# Reading a nanobody interface on a Cellulomonas anti-sigma factor antagonist

The surface this nanobody covers is mostly helical. Its target, an anti-sigma factor antagonist from Cellulomonas, presents a patch of methionine, valine and tryptophan side chains interspersed with small polar residues and charged groups.

Target sequence: MPDVGGVGHTHPMDGRRGSQGRLDVHAEGPVLRVVLVGAVDLVVRERDAPALWRALEAPAVRDVEVDASGVTFLDSMGLSVLVRLARDAAERGVALRMAAVSPRVADLLEQTGVGDWMATLADAR

Starting nanobody: QLQLVESGGGLVQAGGSMRLSCAASRNIDLFEVGWHRQAPGKQRELVAKILMKVIDYADSVKGRFTISRDNTKNTVYLQMNSLKVEDTAVYYCAALSLDTAEEYWGQGTQVTVSS

Folding the sequences together gives this model.
């Protein structure tokens, strides 16, 4: 039985999901393009995000562009990918831009205050 | 690592009030923190959680329970009012790091509501 939650009552500690998502990383010179699609959750963080953490360590990277326009579901574990990415980029002096976001991602970033928090990291650079 | 210590549980009459505390061993600004409960013979269920500005409650406790946090004390509270016998359970504090995705649990505190 997949752990879809259905009604918005999620338990991030359960680690189960109803549909597959993914995170892809593409290095394009000094730009690291990060593409998030589908249900971005614990599975995506554990399976896909390690490649992102490694790619961000490359000294040639100056910018990270995130395309989250294809995200259909984002829980606390999926949000944690964006939080860590924003913090790690700021610590490395790498510019981070949310190039595109789905309505669900935009709503979550606003409701949680994470979007405002990410902006404070950019100002401190 | 993060350690969580619950306190404030005990015996209370139905209709009464009780406040639980969850003291964290370090800063919890980037953590989702919640209270869960498990009654004998039942599955553990979420009661309330707080992530930065967003609070969520189980339907069974809305209007009666209030979660809050004091980041200067690294503590999350659960104020429980209008307690019912069915609120009897072991209450656990749990925290999820948005940074590392690591999950931490306290040992639990017993709340017993007598009629």
């Amino acid at each position: 039985m997949p752990d879809v939650g259905g009604v918005g009552h999620t338990h991030p500690m359960d680690g189960r999901r109803g549909s597959q998502g993914r995170l892809d990383v593409h290095a394009e010179g000094p730009v690291l393009r990060v593409v998030l699609v589908g249900a971005v959750d614990l599975v995506v963080r554990e399976r896909d995000a390690p490649a992102l953490w490694r790619a961000l360590e490359a000294p040639a990277v100056r910018d990270v562009e995130v395309d989250a326009s294809g995200v259909t579901f984002l829980d606390s574990m999926g949000l944690s990918v964006l939080v860590r990415l924003a913090r790690d980029a700021a610590e490395r002096g790498v510019a981070l831009r949310m190039a595109a976001v789905s309505p669900r991602v935009a709503d979550l970033l606003e409701q949680t205050g994470v979007g405002d928090w990410m902006a404070t990291l950019a100002d401190a650079r | 690592q993060l350690q969580l210590v619950e306190s404030g549980g005990g015996l209370v009459q139905a209709g009464g009030s009780m406040r639980l505390s969850c003291a964290a061993s370090r800063n919890i600004d980037l953590f989702e923190v919640g209270w869960h409960r498990q009654a004998p013979g039942k599955q553990r269920e979420l009661v309330a959680k707080i992530l930065m500005k967003v609070i969520d409650y189980a339907d069974s406790v809305k209007g009666r329970f209030t979660i809050s946090r004091d980041n200067t004390k690294n503590t999350v509270y659960l104020q429980m009012n209008s307690l019912k016998v069915e609120d009897t359970a072991v209450y656990y504090c749990a925290a999820l790091s948005l940074d590392t995705a690591e999950e931490y649990w306290g040992q639990g505190t017993q709340v017993t509501v007598s009629s």

All structures and outcomes here are computed, and none has experimental support. Numbering is sequential along each chain and follows no antibody scheme. Residues belong to the binder unless assigned to the target.

Initially, CDR1 rests L30 against target W117, while E32 hydrogen-bonds to target S76. In CDR2, M52 and V54 together cover target Q111, T112 and V114. CDR3 meets target R45 and the helical stretch from S76 to R87. Each step modifies the incumbent, the best design so far, and is judged against it.

## 1. V54->I/L98->Q

The predicted affinity of V54->I/L98->Q shows a steep decline from the starting design. Beforehand, V54 lies against target Q111 and T112, while L98 contacts target S76, S80 and V83 and makes a backbone hydrogen bond to target R45. The variant cannot be placed reliably. Polar glutamine is the greater chemical change, but this pair does not separate the replacements.

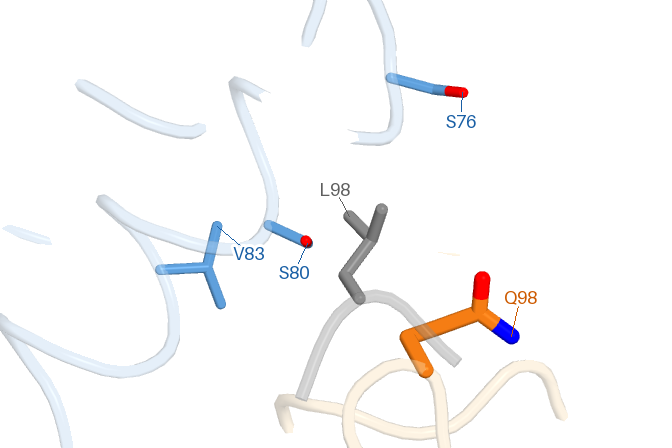
L98->Q is shown near target S76, S80 and V83, with the old side chain gray, the new one orange and target residues blue. Each close-up shows one of several predicted models, with close polar atoms joined by dashes; some don't hold up in repeat predictions, and the text doesn't count them.

## 2. M52->Y/L98->H

Our model suggests that M52->Y/L98->H severely hinders recognition of the target. Flexible M52, which fits against target T112 and V114, becomes a rigid aromatic residue, and L98 becomes a polar ring. No dependable pose emerges, and either replacement could be responsible.

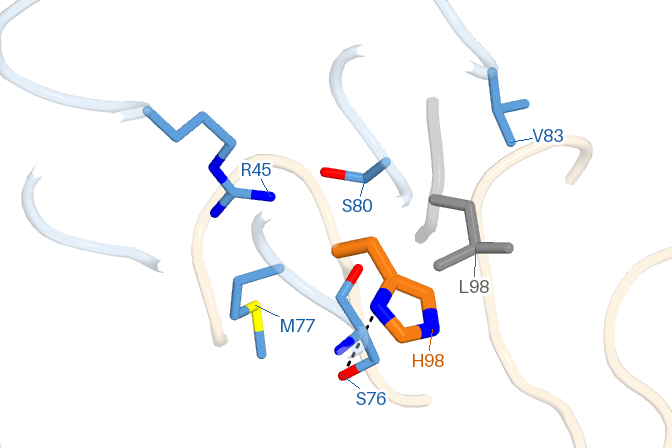
L98->H is shown with target R45, S76, M77, S80 and V83.

## 3. E32->S

The E32->S variant is expected to lose affinity. Its position on the target is uncertain, but serine may be too short to reproduce glutamate's hydrogen bond to target S76, and it lacks the charge that makes a carboxylate a strong acceptor. The starting design remains the incumbent.

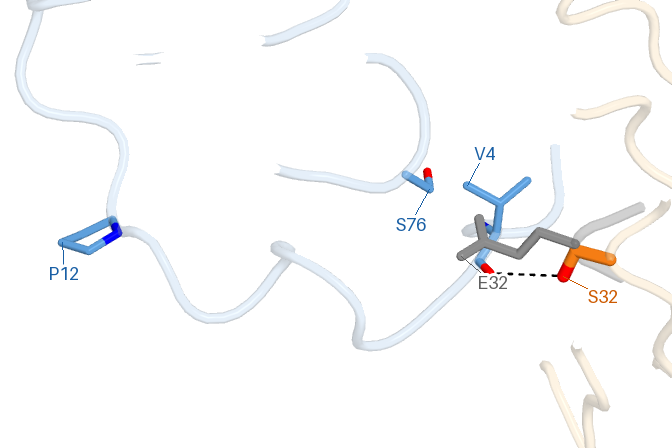
E32->S appears beside target V4, P12 and S76.

## 4. K53->R/D99->L

The bottom line on K53->R/D99->L is greatly improved predicted binding, and both replacements carry forward. In CDR2, K53 only grazes target Q111, T112 and D116. Arginine, with its broad guanidinium group, forms a salt bridge with target D116 and a hydrogen bond to the backbone of target E110. It also lies against target T112 and G113, bonding backbone to backbone with the former.

In CDR3, L99 gives up aspartate's salt bridge with target R87 but keeps the backbone hydrogen bond to target R45. It nestles against target V83, R84 and R87, a reminder that arginine's carbon stem offers nonpolar surface. How the gain divides between the replacements is unknown.

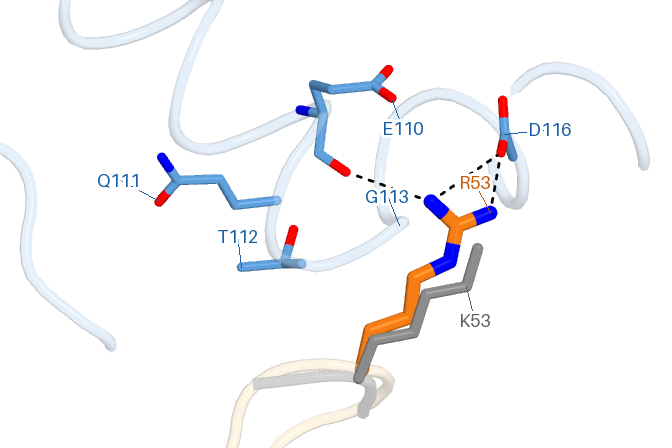
K53->R is shown with target E110, Q111, T112, G113 and D116.

## 5. L99->S

The modelled effect of L99->S on affinity is strongly detrimental. Serine offers little to replace leucine's contact with target V83, R84 and R87, and the complex has no convincing arrangement. This lone replacement suggests that nonpolar bulk matters at position 99.

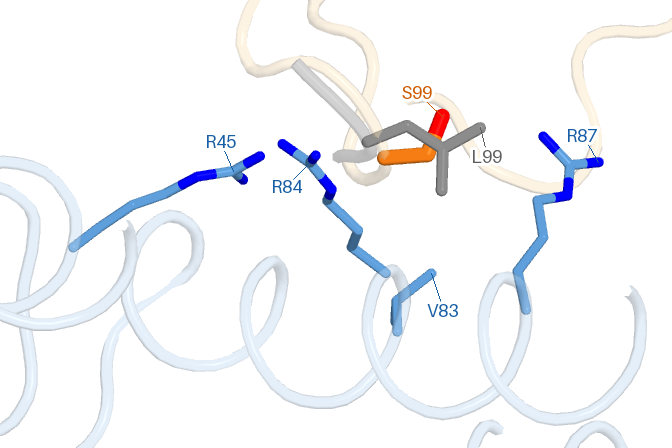
L99->S is drawn with target R45, V83, R84 and R87.

## 6. L30->E/L99->E

For L30->E/L99->E, computed affinity falls far below the incumbent's. L30 contacts target V83 and W117 in the incumbent, so both replacements put charge where leucine meets nonpolar surface. Burying carboxylates may cost more than the nearby target arginines repay, though there is no trustworthy pose to check.

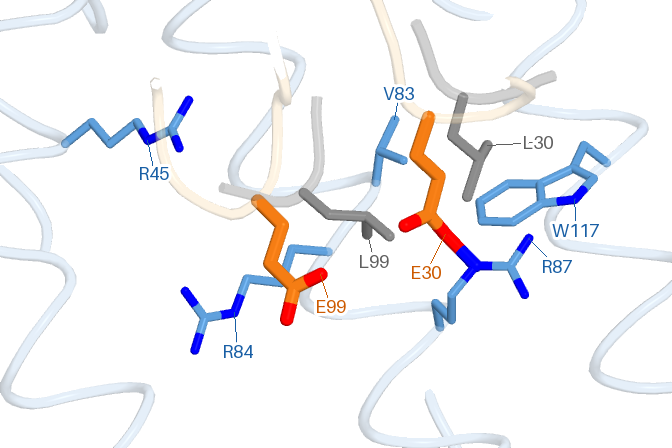
L30->E/L99->E appears with target R45, V83, R84, R87 and W117.

## 7. E32->N/S97->D

Modelling suggests that E32->N/S97->D greatly impairs recognition. Asparagine shortens and neutralizes the side chain that reaches target S76, while aspartate adds charge where S97 of CDR3 merely brushes target M77. The binding geometry is unresolved, so both remain suspects.

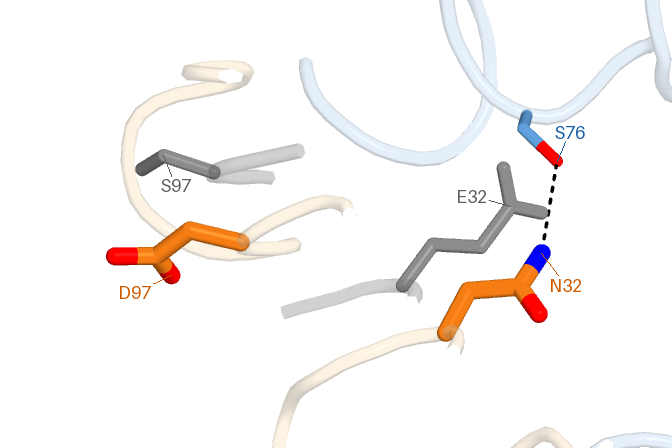
E32->N/S97->D is shown with target S76.

## 8. R53->Y/A101->Y

The R53->Y/A101->Y variant is predicted to lose much of its affinity. Tyrosine cannot supply arginine's salt bridge to target D116. In CDR3, it may also crowd the place where little A101 meets target R45 and M77. Without a reliable pose, these explanations rest on the old contacts.

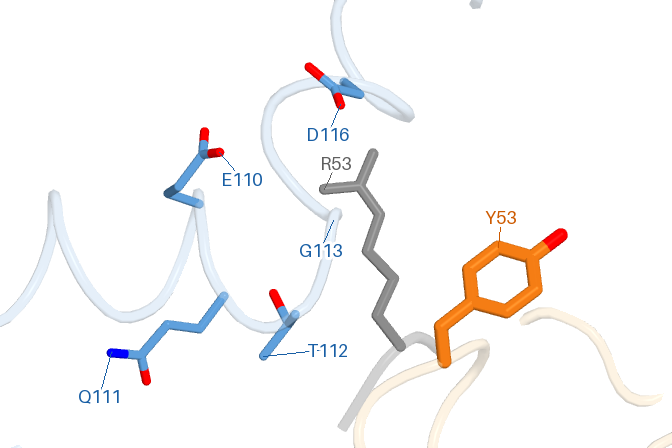
R53->Y is shown with target E110, Q111, T112, G113 and D116, with the variant laid onto the earlier design's pose.

## 9. L98->F/A101->F

The verdict on L98->F/A101->F is much poorer computed binding. F98 retains target S80 and V83 and reaches target L79, but loses the backbone hydrogen bond to target R45. F101 touches target M77 but no longer target R45.

Elsewhere, new contacts appear, including D29 with target W117, while E32 loses its bond to target S76 and CDR2 loses some packing. The larger rings plausibly disturb the fit across the interface.

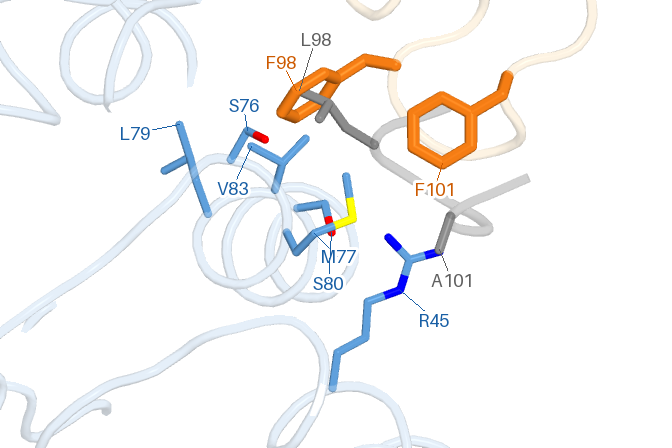
L98->F/A101->F is drawn with target R45, S76, M77, L79, S80 and V83.

## 10. D29->F/V54->L

The expected effect of D29->F/V54->L on affinity is beneficial, and the pair joins the incumbent. D29 of CDR1 has no consistent partner, whereas F29 meets target W117, whose indole suits an aromatic neighbour. L54 keeps valine's contact with target T112 but not target Q111, and L51 now settles against target T112 too. Either loop could supply the gain.

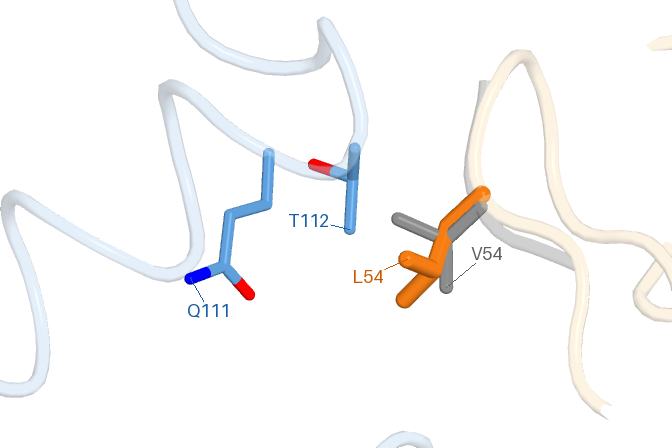
V54->L appears beside target Q111 and T112.

## 11. E32->N/L98->V

Predicted affinity for E32->N/L98->V drops sharply from the incumbent's. Both side chains shorten, so asparagine may fall short of target S76, and valine, although nonpolar, may not fill leucine's place against target S80 and V83. The variant finds no credible pose to distinguish these possibilities.

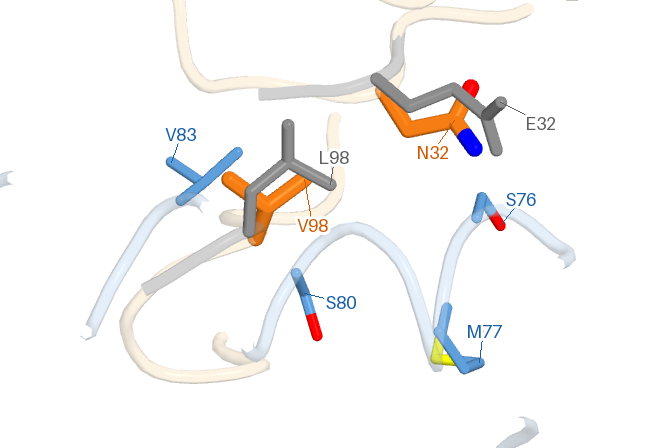
E32->N/L98->V is shown with target S76, M77, S80 and V83.

## 12. E32->Y/L51->N

Our model indicates that E32->Y/L51->N strongly hinders recognition. A bulky ring replaces the carboxylate bonded to target S76, and a polar amide replaces the leucine against target T112. Either might spoil the fit, but the placement is too uncertain to read new contacts.

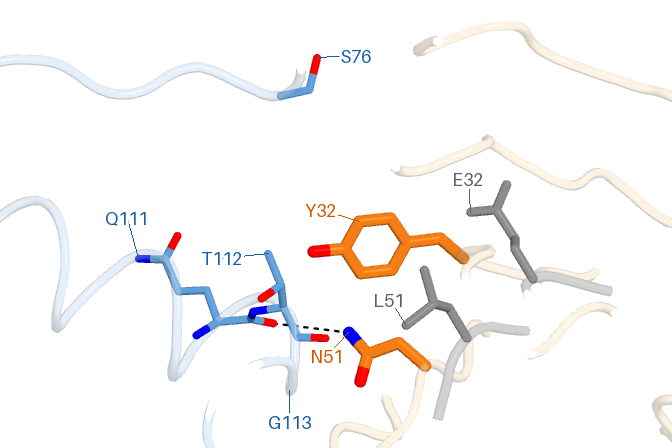
E32->Y/L51->N is drawn with target S76, Q111, T112 and G113.

## 13. L98->Q

The L98->Q variant is expected to lose a great deal of affinity. Yet glutamine keeps the backbone hydrogen bond to target R45 and still touches target S80 and V83. L99 gains a backbone hydrogen bond to target R84 but leaves target V83, and L51 leaves target T112.

The contacts at position 98 do not explain the loss. One plausible reading is that an amide sheds water at a cost that leucine avoids, so touching the same partners need not bring the same benefit.

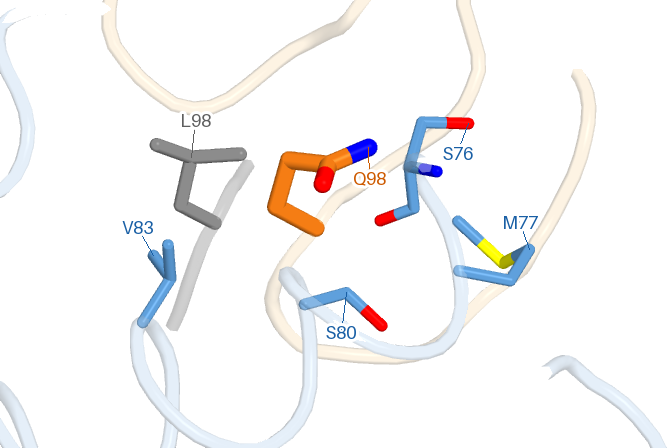
L98->Q appears with target S76, M77, S80 and V83.

## 14. E32->Y/L99->M

The bottom line on E32->Y/L99->M is far poorer predicted binding. Y32 leans on target G5 and S76 without glutamate's hydrogen bond. M99 keeps the backbone bond to target R45 and contact with target R84 and R87, but misses target V83. The binder also shifts on the target, making individual effects hard to assign.

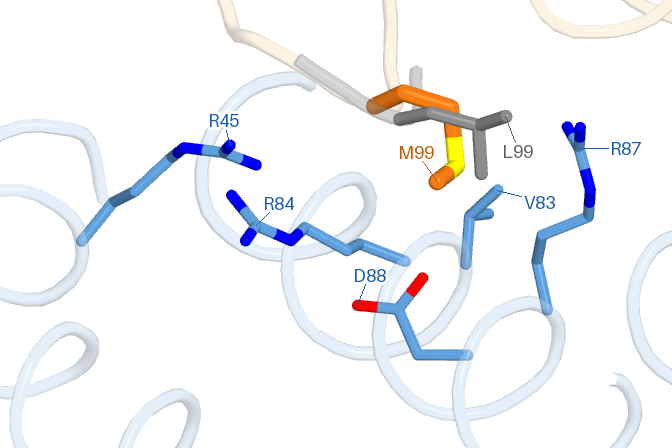
L99->M is shown with target R45, V83, R84, R87 and D88.

## 15. T100->E

The computed effect of T100->E on affinity is beneficial, and it carries forward. Both threonine and glutamate at this CDR3 position only skim target R45, so direct contacts do not explain the gain. Longer-range attraction to the target's arginines is a possibility.

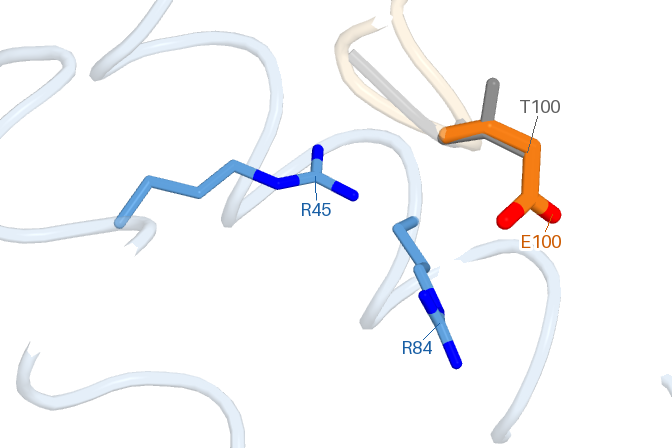
T100->E is drawn near target R45 and R84.

## 16. F29->V/A101->E

Modelled affinity for F29->V/A101->E shows a large decline from the incumbent. V29 still meets target W117, but E101 only brushes target R45, against which alanine sits closely. E100 gains a salt bridge with target R87, and L99 reaches target S80. Meanwhile, E32 loses its bond to target S76, L51 its contact with target T112, and R53 a salt bridge that the incumbent makes with target E110. These losses may outweigh the gains, though neither replacement is isolated.

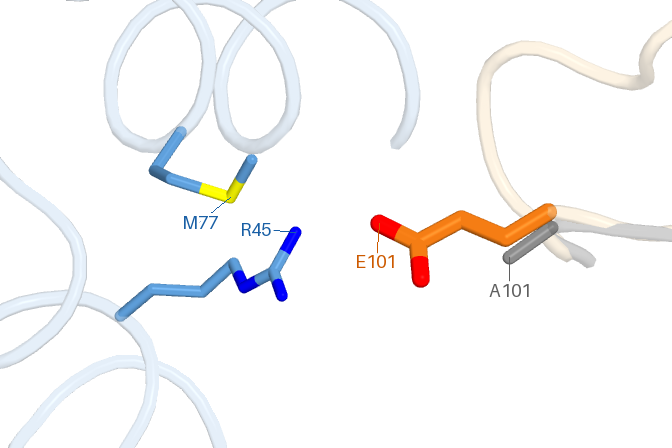
A101->E is shown with target R45 and M77, with the old binder laid onto the new pose.

## What the target wants from a binder

The best design overall is the incumbent from step 15. It carries D29->F/K53->R/V54->L/D99->L/T100->E, has a confidently modelled interface, and ranks far above the start in predicted binding.

Final nanobody: QLQLVESGGGLVQAGGSMRLSCAASRNIFLFEVGWHRQAPGKQRELVAKILMRLIDYADSVKGRFTISRDNTKNTVYLQMNSLKVEDTAVYYCAALSLLEAEEYWGQGTQVTVSS

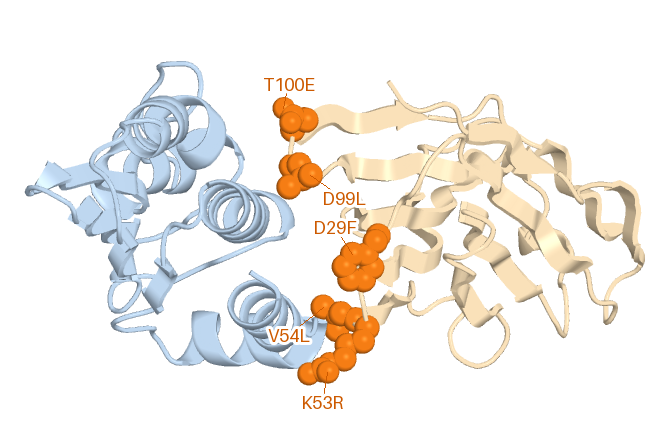
The whole final complex shows the target in pale blue and the binder in pale orange, with side chains that differ from the start as orange spheres.

The predictions favor leucines at positions 98 and 99, covering the target helix from S80 to R87 while their backbones bond to target R45. They also favor glutamate at 32, reaching target S76, and glutamate over threonine at 100. Single replacements support each of these preferences.

Paired replacements give less direct support for arginine at 53 near target E110 and D116, phenylalanine at 29 and leucine at 30 against target W117, nonpolar side chains at 51, 52 and 54, and a small residue at 101. The predictions disfavor polar side chains at 98 and 99 and the loss of glutamate at 32. More tentatively, they argue against rings at 98 and bulk or charge at 101.